Reading a Minibinder Interface Through Its Replacements

The starting design is a helical minibinder of 82 residues, modelled against a Halobacterial output domain-containing protein from Arthrobacter, possibly a single domain of it. Every structure and every effect on binding described here comes from computer prediction, not measurement.

Target: MSGITEVFVATHDAAVQRAAALDKALEAIGEGGTQVEIPDAPHTRINGITDWEIERLGQLAGQAVHSVGEDELAIADVASETLYVAPESMVRALADLLAETSDDGAPVLPDVAAAWASEEDMPLSGDAAVESVKRIGELAADAAEDGRQQLYVWSGTESV

Starting design: SSIYLIKLYYKLREFLKENEIKVNLDEDADGYIDSIKEELKKKRSPMSRYIYQLIKAALNTGDEEENKQKVVEVMKEVLKEQ

Predicted complex (target, then binder):
């Protein structure tokens, strides 16, 4: 199965509109590809994972920064089967990871990325996992700066 | 809460057209729900994730113990058609 997952920053209404466009774009690829315009948003796209893997990353980040609070993704819109939203505590944990250090002063983020990459069926490893976690943390920090924005996760299944 | 239960009913029926869920009928409500959640995690598809989230949403609206019974009723209704 080829999964395509995006993590992105938007207001709620913009996220719903963007997810609908992403759904249509994925359907168009499966049907021989009419081009679909995707509303702009800060994002990262990762092939081969789903929202389950993003949720797990959020949980690992929370453990690493000693976060207290909700650590699971939630339905962003009951009409959407593909769009989820990270709770505020998860967003803060992912953002805090960018600067988190151990007692020895070493960055913690590479260890979190390694733990995430060692999870079952993970397609990312090494530097690619570190760069993805950094990018997700940067998106989380962006979302945390504006109270109208949240961190969203769109997960689609690409036809082969 | 009823919107989540309605969607759970129809989405679980749709899922079972191409999938099978095996549960231990001797479980209490928590065990029954947990068994279905674990089967959905094993599938790791967009539909199984959405159903997993519908279960969580249905449990979190209002009185959790009452909601468990309603969720189990929906699950049992759908699964007996399996």
């Amino acid at each position: 199965m080829s999964g395509i997952t995006e993590v992105f920053v938007a207001t709620h209404d913009a996220a719903v509109q963007r997810a609908a466009a992403l759904d249509k774009a994925l359907e168009a690829i499966g049907e021989g590809g009419t081009q679909v315009e995707i509303p702009d948003a800060p994002h990262t796209r990762i092939n081969g994972i789903t929202d389950w893997e993003i949720e797990r990353l959020g949980q690992l980040a929370g453990q690493a920064v000693h976060s207290v609070g909700e650590d699971e993704l939630a339905i962003a819109d009951v009409a959407s089967e593909t769009l989820y939203v990270a709770p505020e505590s998860m967003v803060r944990a992912l953002a805090d990871l960018l600067a988190e250090t151990s007692d020895d002063g070493a960055p913690v983020l590479p260890d979190v990325a390694a733990a995430w990459a060692s999870e079952e069926d993970m397609p990312l490893s090494g530097d690619a996992a570190v760069e993805s976690v950094k990018r997700i943390g940067e998106l989380a920090a962006d979302a945390a700066e504006d109270g109208r924005q949240q961190l969203y996760v769109w997960s689609g299944t690409e036809s082969v | 809460s009823s919107i989540y239960l309605i969607k759970l009913y129809y989405k679980l029926r749709e899922f079972l057209k191409e999938n099978e869920i095996k549960v231990n009928l001797d479980e209490d409500a928590d065990g029954y729900i947990d068994s279905i959640k674990e089967e959905l995690k094993k599938k790791r598809s967009p539909m199984s994730r959405y159903i997993y989230q519908l279960i969580k949403a249905a449990l979190n609206t209002g009185d959790e113990e009452e909601n468990k019974q309603k969720v189990v009723e929906v699950m049992k209704e759908v699964l007996k058609e399996q």

The binder sits on the target mainly through helix 3. There, R49 lies against the target's D51, W52 and Y84 and forms salt bridges with D51 and E55. Binder Y50, Q53 and L54 gather around target I75, while K56 pairs with target E72. From helix 1, Y4 and K7 touch target V78 and K11 pairs with target E81. Binder K41 and Y52 rest against target W52, and R44 pairs with target E53.

Each round alters the binder and is compared with the parent, the best design up to that point.

1. What happens to binding with K to N at position 11 and K to I at position 41? Result: It likely goes down, so the parent stays. In helix 1, the shorter, neutral N11 loses the salt bridge with target E81 and only grazes that residue. In helix 2, I41 touches target W52 as the lysine does. The lost charge pair is a plausible cause, though neither replacement is tested alone.

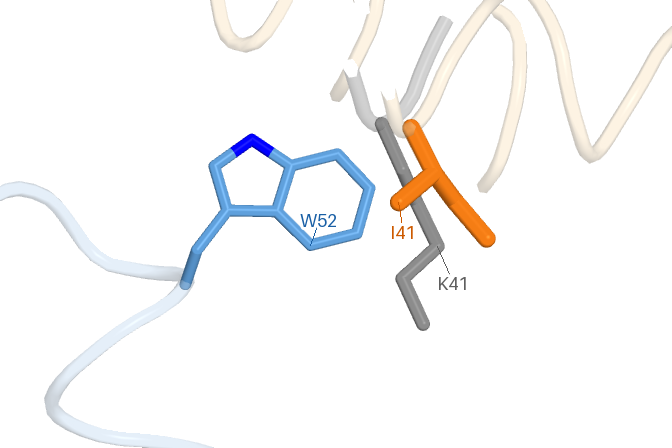
K to I at position 41 beside target W52, with the old side chain gray, the new one orange and the target blue. Dashes in these pictures mark polar contacts in a single prediction; the text follows the consensus of the predictions, so the two can differ.

2. True or false: with R to K at position 49, the binder no longer binds as well as the parent. Result: False; it is predicted to bind better, and this variant becomes the parent. K49, in helix 3, keeps the contacts with target D51, W52 and Y84 and the salt bridge to E55, but drops the bridge to D51. Nearby, binder S48 gains a hydrogen bond to target W52, while Y50 loses its contact with target I75 and its hydrogen bond to the V78 backbone. These mixed changes do not clearly explain the gain.

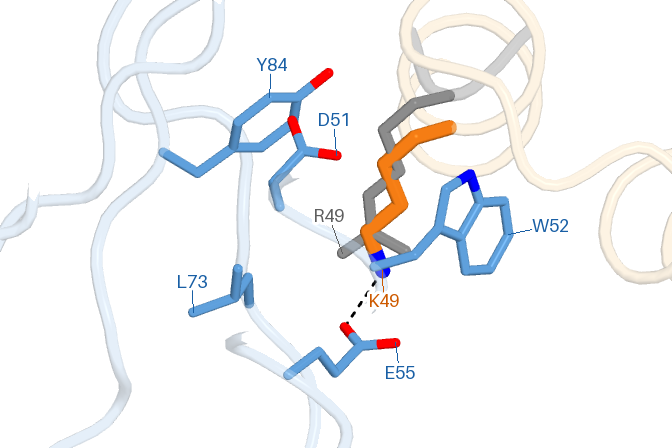
R to K at position 49, with target D51, W52, E55, L73 and Y84.

3. What do S to E at position 48 and Y to E at position 50 do to the strength of the complex? Result: They are predicted to weaken it greatly, and both are dropped. No reliable pose emerges. In the parent, S48 hydrogen-bonds to target W52, while Y50 lies against target E81 and bonds through its backbone to Y84. Adding negative charges to helix 3, facing an acidic surface, probably causes repulsion, and the tyrosine ring is lost too.

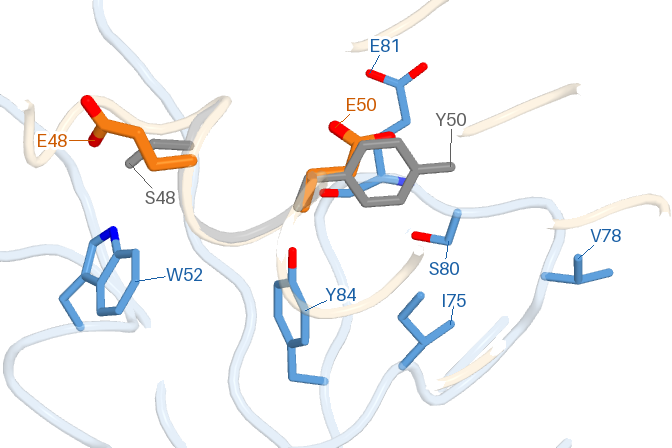
S to E at position 48 and Y to E at position 50, laid onto the parent's pose near target W52, E81 and Y84.

4. How does binding respond to K to Q at position 41 and S to H at position 45? Result: It likely falls, and the parent stands. Q41 still touches target W52, and H45, in the loop before helix 3, keeps the backbone hydrogen bond to that tryptophan. Binder Y50 even regains target I75. The contacts do not account for the decline, though removing a positive charge near an acidic target may contribute.

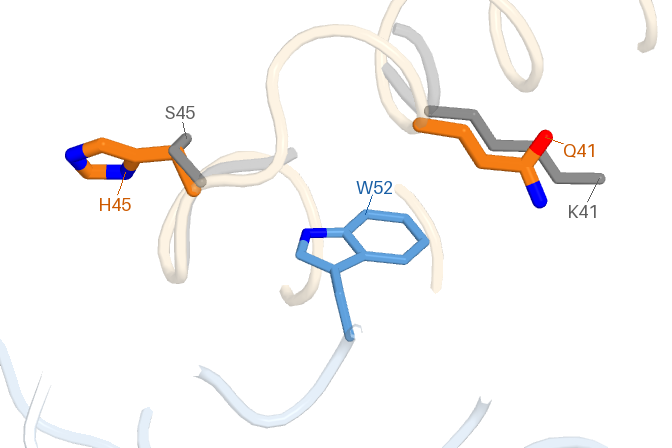
K to Q at position 41 and S to H at position 45, beside target W52.

5. True or false: with Q to G at position 53 and A to L at position 57, the binder falls behind the parent. Result: False; its predicted binding improves, and both replacements carry forward. Q53 touches target I75 and Y84 and hydrogen-bonds to the L73 backbone, whereas G53 merely brushes I75. A turn further along helix 3, L57 reaches I75, where alanine makes no lasting contact. Binder K49 adds target L73, and Y50 recovers I75 and its bond to the V78 backbone. Glycine may let the helix settle closer while leucine adds hydrophobic contact, but their contributions cannot be separated.

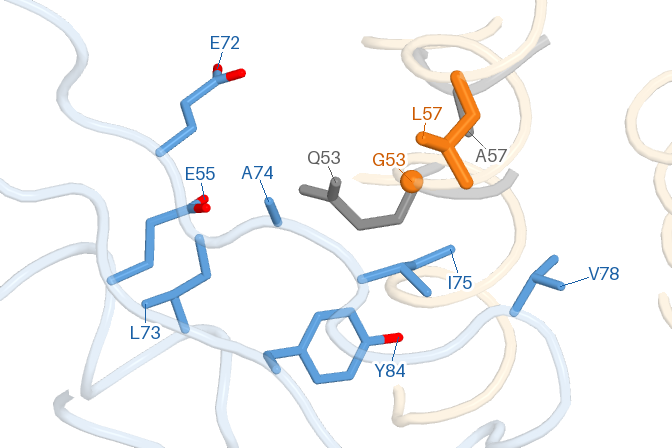
Q to G at position 53 and A to L at position 57, with target residues including L73, I75 and Y84.

6. What do R to L at position 44 and K to F at position 49 do to the complex? Result: They weaken it sharply in the prediction, and neither is kept. The variant cannot be placed with confidence. In the parent, the loop residue R44 touches target W52 and pairs with E53, while K49 pairs with target E55. Hydrophobic side chains can form neither salt bridge, which may explain the loss.

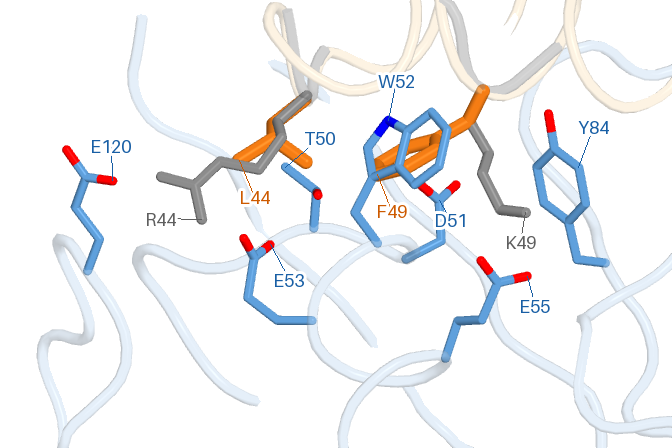
R to L at position 44 and K to F at position 49, laid onto the parent's pose near target W52, E53 and E55.

7. What happens to binding with K to Y at position 11 and G to F at position 53? Result: It likely drops a long way, leaving the parent in place. Y11 still touches target E81 but cannot form the salt bridge. F53 meets target L73, A74, I75 and Y84, yet binder L54 loses I75. The ring may wedge the helix away, although the lost charge could also matter. A side chain that touches more residues need not make a better interface.

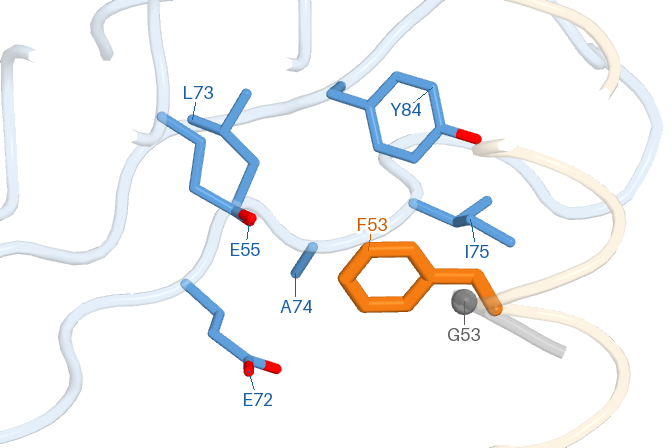
G to F at position 53, with target residues including L73, A74, I75 and Y84.

8. True or false: with L to E at position 54, the binder no longer matches the parent. Result: True; it is predicted to bind far less well and is set aside. No dependable pose is found. The parent's L54, in helix 3, rests against target I75. Because this replacement comes alone, the inference is fairly direct: a charged carboxylate is a poor partner for that hydrophobic side chain.

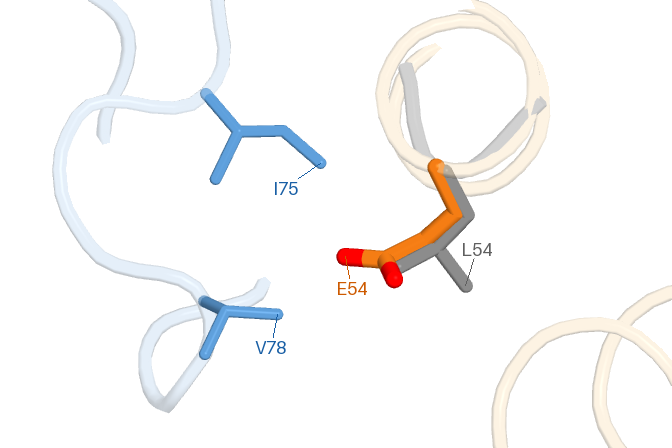
L to E at position 54, laid onto the parent's pose near target I75 and V78.

9. What does V to A at position 72 do to the strength of the complex? Result: Nothing notable is predicted, and the parent is retained. This binder position lies in helix 4, where neither valine nor alanine makes a persistent contact with the target. Trimming it presumably leaves the interface undisturbed.

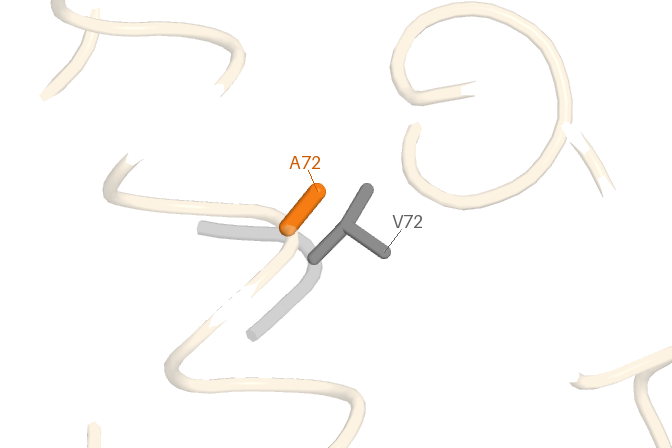
V to A at position 72, with no target residue near enough to be drawn.

10. How does binding fare with S to Y at position 48 and G to L at position 53? Result: It likely goes down steeply, so both are discarded. The prediction gives no trustworthy pose. In the parent, the small S48 hydrogen-bonds to target W52 and G53 lightly touches target I75. Larger side chains may crowd these spots, in keeping with round 7, but either replacement could be responsible.

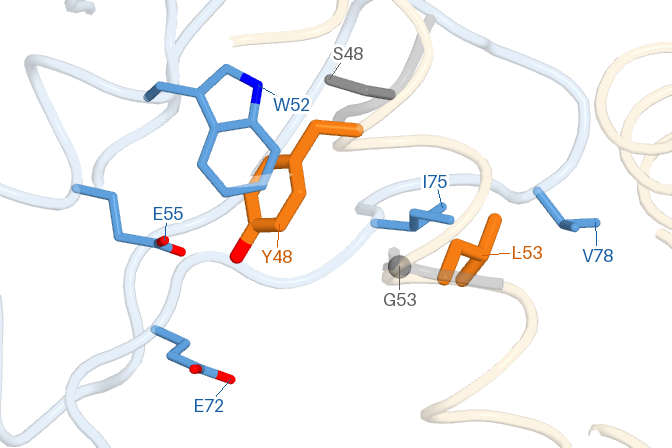
S to Y at position 48 and G to L at position 53, laid onto the parent's pose near target W52 and I75.

11. True or false: with K to V at position 7 and K to F at position 49, the binder holds less well than the parent. Result: True; predicted binding is weaker, and the parent remains. V7, in helix 1, loses the contact with target V78. F49 keeps the lysine's neighbours but only touches target E55, without a salt bridge. Binder K56 trades its bridge to target E70 for a hydrogen bond to the L73 backbone. Since a pose survives with F49 here, the leucine at position 44 probably contributes to the larger loss in round 6.

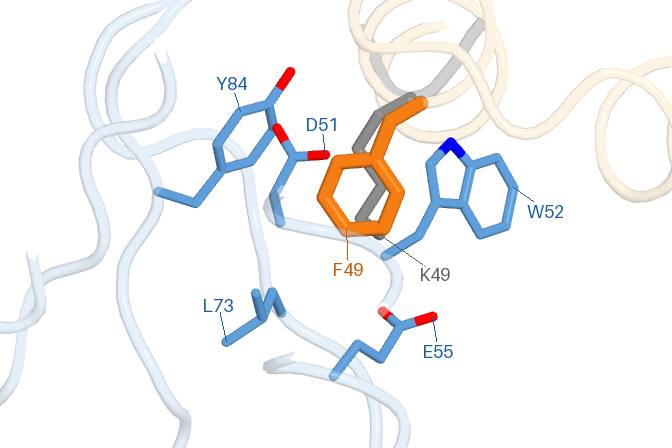
K to F at position 49, with target D51, W52, E55, L73 and Y84.

12. What does K to R at position 49 do to the complex? Result: Its computed strength is about the same, so lysine stays. Arginine keeps the salt bridge with target E55, restores the one with D51 and loses contact with L73. Either positive residue appears to suit this site, and lysine's edge in round 2 may depend on the surrounding sequence.

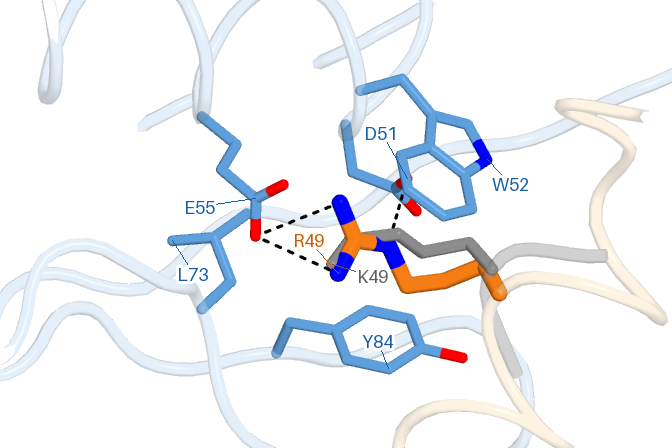
K to R at position 49, with target D51, W52, E55, L73 and Y84.

13. What happens to binding with K to Y at position 49? Result: It likely goes down heavily, and the replacement is rejected. Y49 touches target D51, W52, E55, L73 and Y84, with a hydrogen bond to E55 in place of the salt bridge. Binder K56 again swaps target E70 for the L73 backbone. This lone replacement suggests that a neutral ring, even one that hydrogen-bonds, cannot stand in for a flexible, positive side chain.

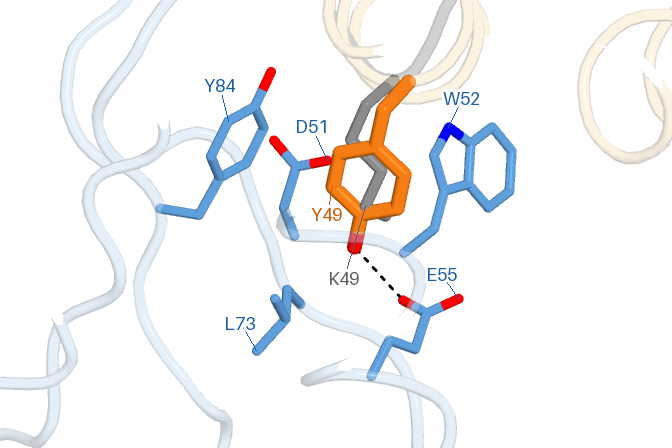
K to Y at position 49, with target D51, W52, E55, L73 and Y84.

14. True or false: with K to R at position 41 and P to L at position 46, the binder loses ground to the parent. Result: False; it is expected to bind better and becomes the parent. R41 stays against target W52 and adds a salt bridge with E72. At the start of helix 3, proline touches only target T157, whereas L46 also reaches T50, S155 and G156. Arginine's reach and leucine's broader contact could each help; neither is tested separately.

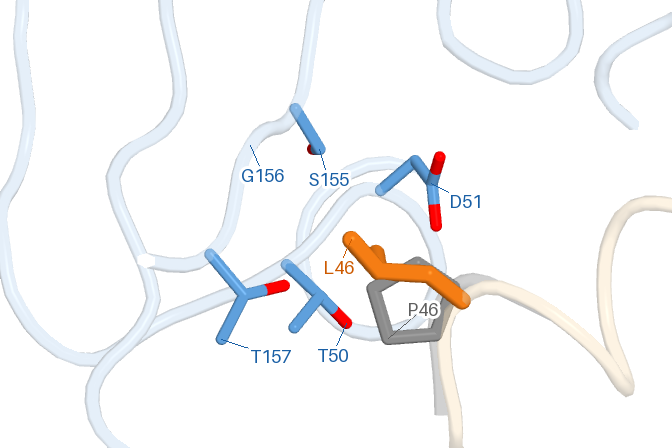
P to L at position 46, with target T50, D51, S155, G156 and T157.

15. What do L to T at position 40 and K to V at position 49 do to the strength of the complex? Result: They are predicted to weaken it severely, and the parent is kept. No convincing pose is obtained. The parent's L40, in helix 2, only skims target W52, while K49 reaches among D51, W52, L73 and Y84 and pairs with E55. Short, uncharged valine is the likelier cause, though threonine may also unsettle the binder.

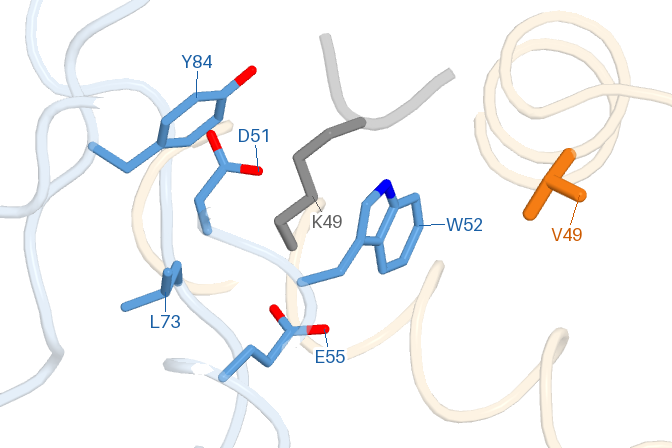
K to V at position 49, laid onto the parent's pose near target D51, W52, E55, L73 and Y84.

The best design overall comes from round 14. It carries R41, L46, K49, G53 and L57, has a confidently modelled interface, and is predicted to bind far better than the starting design.

Final design: SSIYLIKLYYKLREFLKENEIKVNLDEDADGYIDSIKEELRKKRSLMSKYIYGLIKLALNTGDEEENKQKVVEVMKEVLKEQ

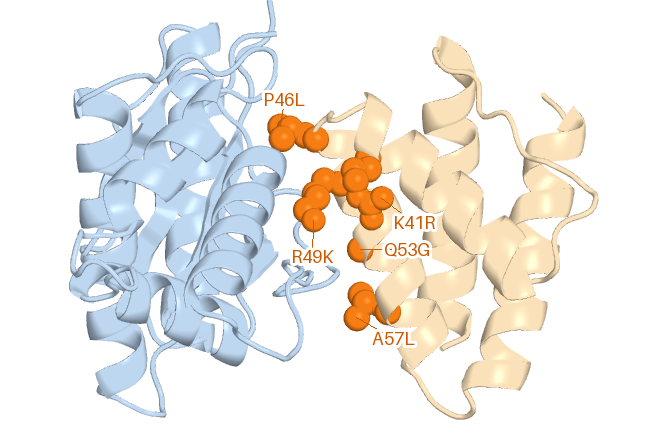
The whole final complex, with the target pale blue, the binder pale orange and the side chains that differ from the start as orange spheres.

The predictions favor a binder that meets this target's acidic residues with positive charge and covers its exposed hydrophobic ones. The clearest needs are lysine or arginine at binder position 49, facing target E55, and a hydrophobic side chain such as leucine at position 54, against target I75. With support only from paired replacements, they also favor G53 with L57 beside target I75, R41 toward target E72 with L46 near target T157, and keeping K11 and R44 opposite target E81 and E53. Binder S48 and Y52 at target W52, Y50 at target I75 and E81, and K56 at target E70 and E72 fill out the modelled interface. The predictions argue against acidic residues on the binding face of helix 3, neutral residues at position 49, and bulky ones at positions 48 and 53.